Tuning a nanobody against a DUF4286 family protein

The starting design is a nanobody of 120 residues whose binding loops sit across a helical patch and the neighbouring strands of its target, a DUF4286 family protein from the Bacteroidota/Chlorobiota group. All structures and binding outcomes here are computer predictions rather than measurements.

Target sequence: MTIYEVTINIQQDAATEYEAWLREHIGQMLQLQGFLSATWTTAEEAEGGTVTHCVHYFLRDRDALQHYFLHHAEAMRQEGVRLFGGKFTATRRVLNVKEQW

Starting nanobody: EVQLAESGGGLVEPGGSLRLSCAASGRISFILSMGWGRQAPGKQRELVATIIGGSLTKYVDSVKGRFTISRDNAKNTVYLQMNSLKPEDTAVYYCNADALLESGRFEDSWGQGTQVTVSS

Modelled complex:
Amino acid sequence: MTIYEVTINIQQDAATEYEAWLREHIGQMLQLQGFLSATWTTAEEAEGGTVTHCVHYFLRDRDALQHYFLHHAEAMRQEGVRLFGGKFTATRRVLNVKEQW
Amino acid sequence: EVQLAESGGGLVEPGGSLRLSCAASGRISFILSMGWGRQAPGKQRELVATIIGGSLTKYVDSVKGRFTISRDNAKNTVYLQMNSLKPEDTAVYYCNADALLESGRFEDSWGQGTQVTVSS
Repeated sequence: MTIYEVTINIQQDAATEYEAWLREHIGQMLQLQGFLSATWTTAEEAEGGTVTHCVHYFLRDRDALQHYFLHHAEAMRQEGVRLFGGKFTATRRVLNVKEQW
Repeated sequence: EVQLAESGGGLVEPGGSLRLSCAASGRISFILSMGWGRQAPGKQRELVATIIGGSLTKYVDSVKGRFTISRDNAKNTVYLQMNSLKPEDTAVYYCNADALLESGRFEDSWGQGTQVTVSS
């Protein structure tokens, strides 16, 4: 099982609108092949003028994530950039699940 | 890290052609996209052409029909064929790659740039 981690810092003046969009966006991601579930978190610490979101998408395997990048990722990322470009930053990481308890 | 090695820039007359190339190297697991941006003096860098997944191409309107991006997946090399060049195409052209590294991190990298000058 593979985790696709997306960490977003969004400017405060767009935070409410971004949250509503992100909720819808996560739902759309979970309809894609190989996406099993997602965990959506926010940071407790206040940073001057930004809100931090972190989404962990759980995928069946590494090949499912590669399929997402080949077939869907551009379209999914472009919507966020079109609507909120200049107001957010994002970092991405791939994690491999070693164990769950 | 991703290393990008650009070549093919130069001086050309209006209406002429140039072919840029860029090879990506490093500890790369998967290249999500490769592309070209350009920066004219006093202007912001703009993304000019992108190839995603090895086949899906996008262009800025000002170069459509004149520029063609292509990629050799076996060599991790992207090309920009620039035809019908105009003085307003004069800029430093930068190679871009968005890659997943073997470490599991993503890196959006830019090359050092190659000068393209269109002048008579």

Residues are numbered sequentially along each chain, not by an antibody scheme. In the nanobody's CDR1, Ser29 hydrogen-bonds to target Arg62, Phe30 rests on target Gln66, Phe69 and Leu70, and Leu32 touches Phe69 too. In CDR2, Ile52 leans on target Glu74 while Lys58 forms a salt bridge with it.

In CDR3, Asp98 pairs with target Arg77 and Arg92. Leu100 lies against target Val94, and Gly104 makes a backbone hydrogen bond with that valine. Phe106 nestles among target Tyr4, Phe69, Arg92, Arg93 and Val94. Each variant makes one substitution in the baseline, the nanobody's best version so far.

Does G104R loosen the nanobody's hold on the target? Result: yes, the predicted hold is reduced. Gly104 bonds backbone to backbone with target Val94, but with arginine the complex has no reliable placement. Such a close approach may leave little room for a side chain. Glycine stays.

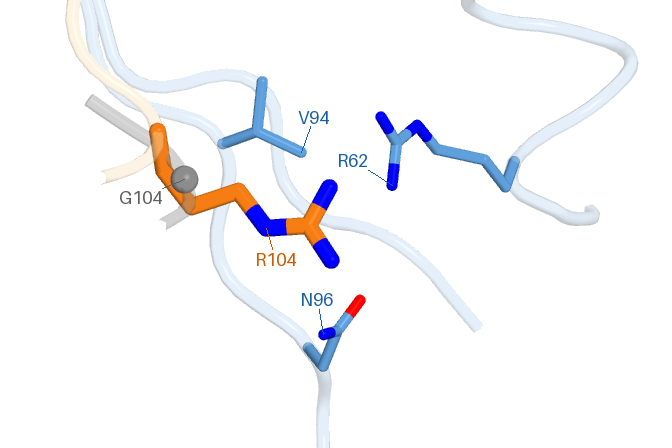
G104R near target Arg62, Val94 and Asn96, with the old side chain gray, the new one orange and target residues blue. Dashes in these pictures mark polar contacts in a single prediction; the text counts only contacts that most of the models share.

What does D98H do to affinity? Result: it lowers the predicted affinity. Aspartate forms salt bridges with target Arg77 and Arg92, whereas the histidine variant finds no dependable pose. A mostly neutral ring probably cannot replace that negative charge, and the baseline stands.

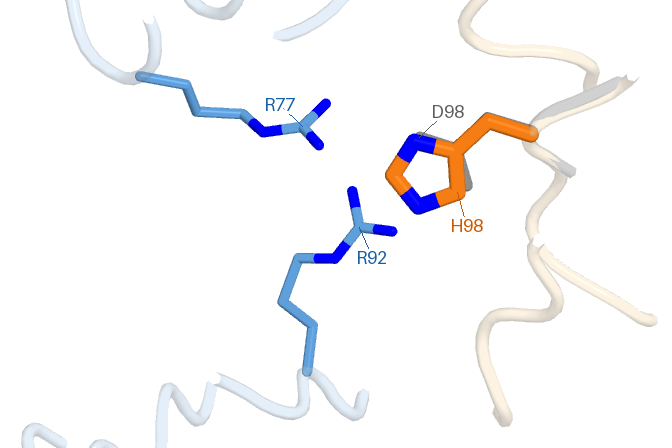
D98H laid onto the earlier pose, beside target Arg77 and Arg92.

Say we build in D98Y: gain, loss or no real change? Result: a predicted loss. Tyrosine can stack against arginine, but it also removes the charge that pairs with target Arg77 and Arg92, and the pose is again uncertain. Asp98 is kept.

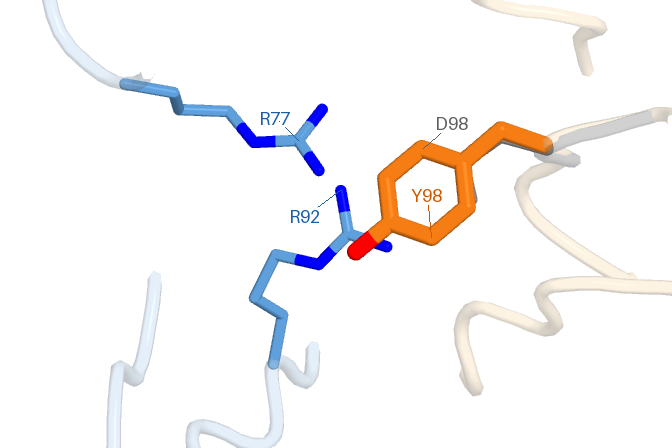
D98Y superimposed on the earlier pose, with target Arg77 and Arg92.

How does the R105W variant compare with the baseline? Result: it far outperforms it in predicted affinity. Arg105 in CDR3 has no lasting contact, while tryptophan lies against target Arg92 and Arg93. Next door, the nanobody's Phe106 gains a backbone hydrogen bond to Arg92. A broad aromatic ring plausibly suits this positive strand better than another positive charge. R105W is carried forward.

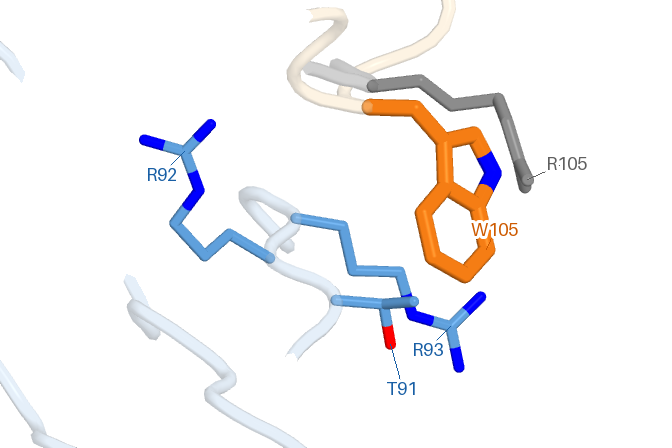
R105W alongside target Thr91, Arg92 and Arg93.

True or false: the L100Y variant would beat the baseline? Result: false, it is predicted to underperform. Both leucine and tyrosine touch target Val94, so the larger ring finds no new partner. The nanobody's Phe30 gains contact with target Phe69, but its Lys58 loses the salt bridge to target Glu74, which may be the greater cost. Leu100 remains.

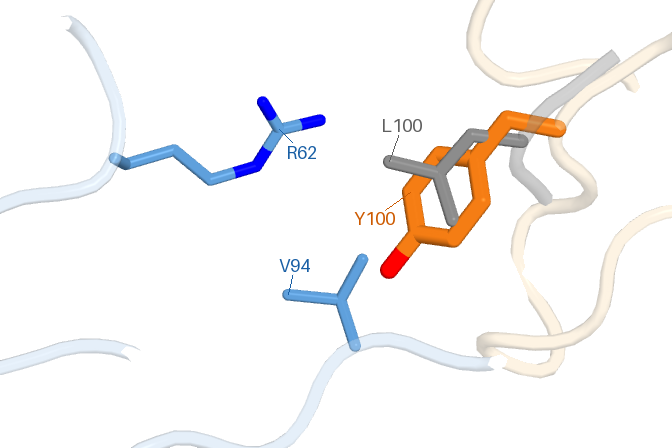
L100Y with target Arg62 and Val94.

Does the L32Y variant bind more tightly than the baseline? Result: yes, more tightly in the prediction. Leucine reaches only target Phe69, whereas tyrosine spreads across Gln66, Phe69 and Leu70. Wider coverage of this largely hydrophobic helical surface seems to outweigh the loss of the salt bridge from Asp98 to target Arg92. Tyr32 joins the baseline.

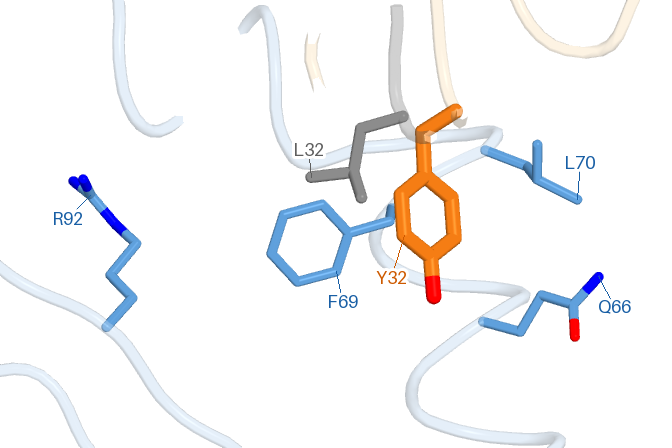
L32Y with target Gln66, Phe69, Leu70 and Arg92.

Does Y32K weaken the hold? Result: yes, the modelled hold is greatly reduced. Lysine keeps target Phe69 and pairs with Glu74, but gives up Gln66 and Leu70 and brings a positive charge close to Arg77. Elsewhere, the nanobody's Asp98 regains target Arg92 and its Phe106 slips off target Arg93. The added salt bridges apparently cannot repay the lost packing and likely repulsion, so tyrosine stays.

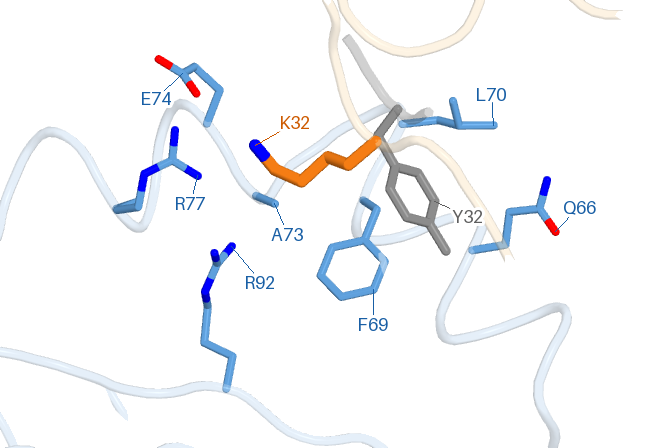
Y32K among target Gln66, Phe69, Leu70, Ala73, Glu74, Arg77 and Arg92.

What effect does D98R have on affinity? Result: predicted affinity drops sharply. The salt bridge from Asp98 to target Arg77 gives way to a complex with no trustworthy pose. Reversing the charge presumably turns attraction into repulsion, and with histidine and tyrosine also faring worse, the position appears to want an acid. The baseline is unchanged.

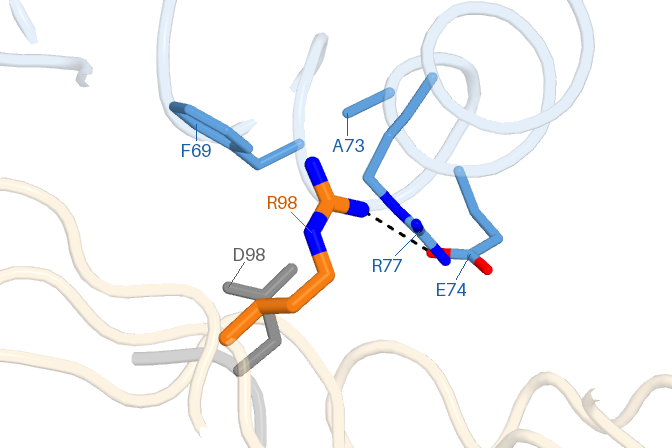
D98R near target Phe69, Ala73, Glu74 and Arg77.

Suppose we introduce D108K: gain, loss or neither? Result: a predicted gain. Neither residue at this CDR3 position touches the target consistently. The nanobody's Phe30 picks up target Phe69, and its Tyr32 adds contact with target Ala73 and a hydrogen bond to the Glu74 backbone. Meanwhile its Trp105 loses target Arg92, and its Phe106 loses target Tyr4 and Arg93. This mixed exchange does not clearly explain the improvement, but Lys108 is adopted.

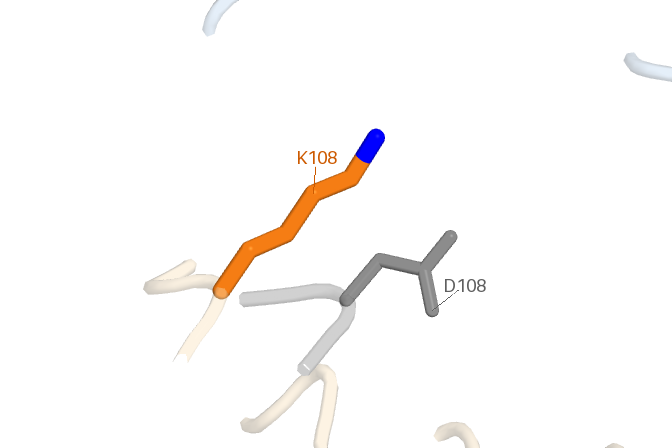
D108K, with no target residue near enough to draw.

How does the L56I variant measure up? Result: it closely matches the baseline in predicted affinity. Both side chains at this CDR2 position rest against target Glu74, and with the same size and hydrophobicity they seem interchangeable. Leu56 is retained.

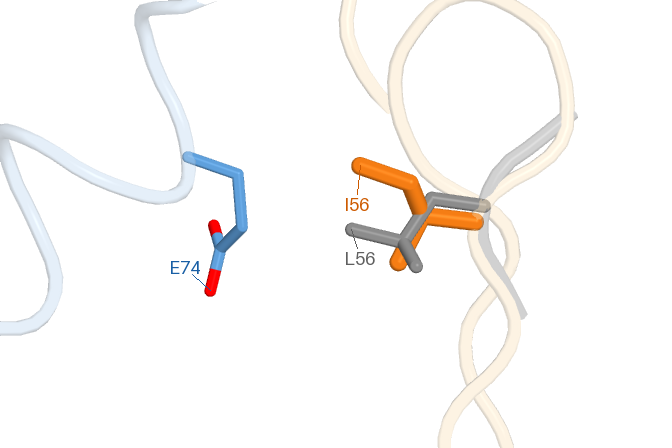
L56I beside target Glu74.

True or false: the S55G variant would outperform the baseline? Result: true, according to the prediction. Neither serine nor glycine makes a steady contact, but the neighbouring Gly54 gains a backbone hydrogen bond with target Leu70. Glycine permits backbone angles that other residues disfavor, which may let CDR2 settle against the helix. Gly55 enters the baseline.

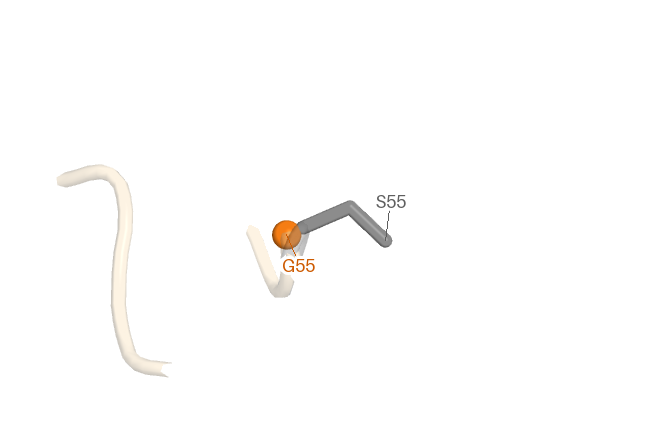
S55G, with no target residue within drawing range.

Does the S29A variant bind more tightly? Result: no, it is expected to bind less tightly. Ser29 only grazes target Arg62 in this baseline, and alanine has no persistent contact. Losing the hydroxyl may matter, though so faint an interaction is a thin explanation. Serine stays.

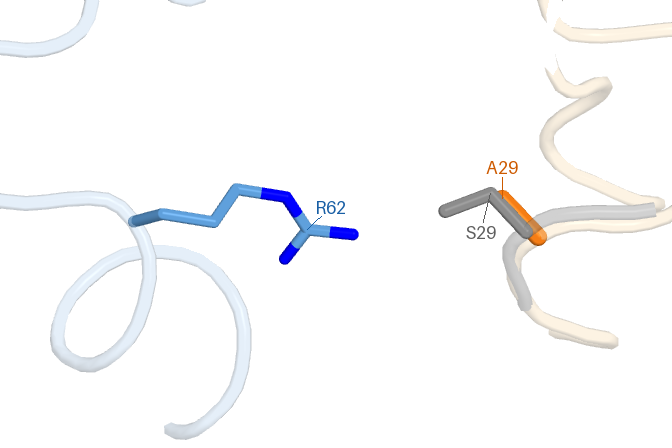
S29A near target Arg62.

Does F106W reduce the hold on the target? Result: yes, the computed hold falls steeply. Phe106 sits against target Phe69 and Arg92 and bonds to the Arg92 backbone, while the tryptophan variant cannot be placed with confidence. This spot between helix and strand may be too snug for a double ring. Phe106 is kept.

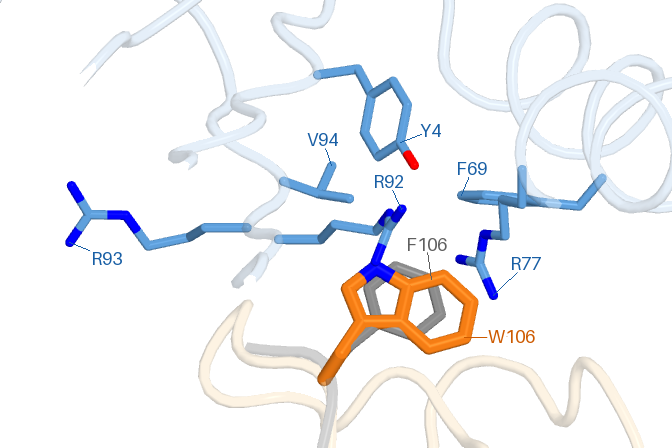
F106W among target Tyr4, Phe69, Arg77, Arg92, Arg93 and Val94.

What does G54F do to affinity? Result: predicted affinity goes down. Phenylalanine lies against target Leu70 and His71, but glycine's backbone hydrogen bond to Leu70 disappears. The ring probably interferes with the close approach of CDR2, so Gly54 remains.

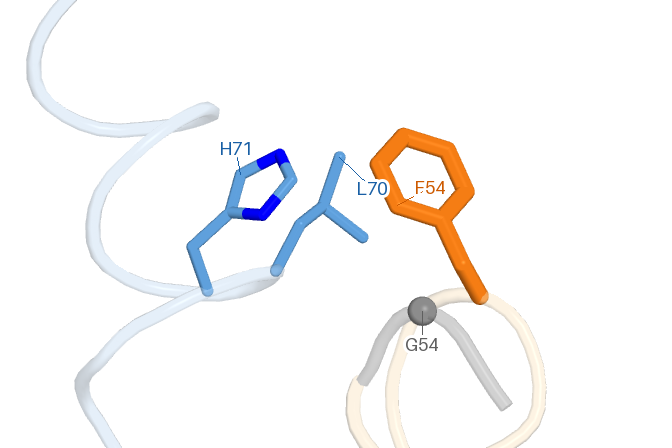
G54F beside target Leu70 and His71.

Say we make F106Y: gain, loss or no real change? Result: a large predicted loss. Only a hydroxyl is added, yet the fit against target Phe69 and Arg92 is replaced by an unreliable pose. Together with the tryptophan variant, this suggests a site with no room to spare, where burying a polar group could add to the cost. Phenylalanine stays.

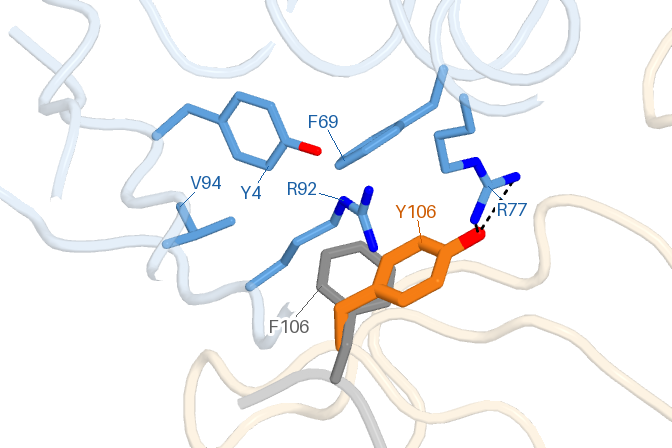
F106Y with target Tyr4, Phe69, Arg77, Arg92 and Val94.

How does the G104S variant compare with the baseline? Result: it falls far short in predicted affinity. The backbone bond to target Val94 is gone, serine merely brushes target Arg92, and the nanobody shifts. Its Tyr32 loses a hydrogen bond to target Glu74 and contact with Arg77, and its Ile52 leaves Glu74. As with arginine, the likely trouble is having a side chain here at all, and glycine is retained.

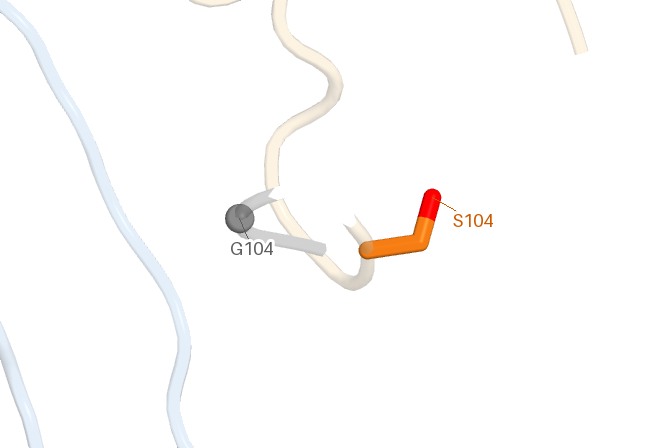
G104S with the old nanobody laid onto the new pose and no target residue close enough to show.

The best design overall combines R105W, L32Y, D108K and S55G. It is predicted to bind far better than the starting nanobody, with a confidently modelled interface.

Final nanobody: EVQLAESGGGLVEPGGSLRLSCAASGRISFIYSMGWGRQAPGKQRELVATIIGGGLTKYVDSVKGRFTISRDNAKNTVYLQMNSLKPEDTAVYYCNADALLESGWFEKSWGQGTQVTVSS

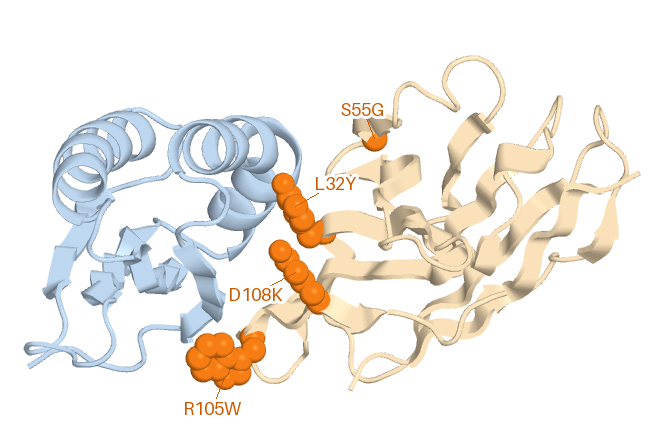
The final complex, with the target pale blue, the nanobody pale orange and side chains that differ from the start as orange spheres.

On the target's helical patch around Phe69 and Leu70, the predictions favor aromatic coverage from the nanobody's Phe30 and Tyr32, with the tyrosine also hydrogen-bonding to target Glu74. The nanobody's Ile52, Leu56 and Lys58 surround that glutamate, and an acid at position 98 answers target Arg77. Along the target's strand, they favor tryptophan at 105 against Arg93, phenylalanine at 106 against Arg92 and nearby Phe69, and leucine over tyrosine at 100 against Val94.

They also favor glycine at nanobody positions 54 and 104, where backbone meets backbone, and, for less certain reasons, Gly55, Ser29 and Lys108. The changes to avoid are side chains at 54 or 104, larger rings at 106, removal of the acid at 98, and positive charge at 32 or 98, close to the target's Arg77.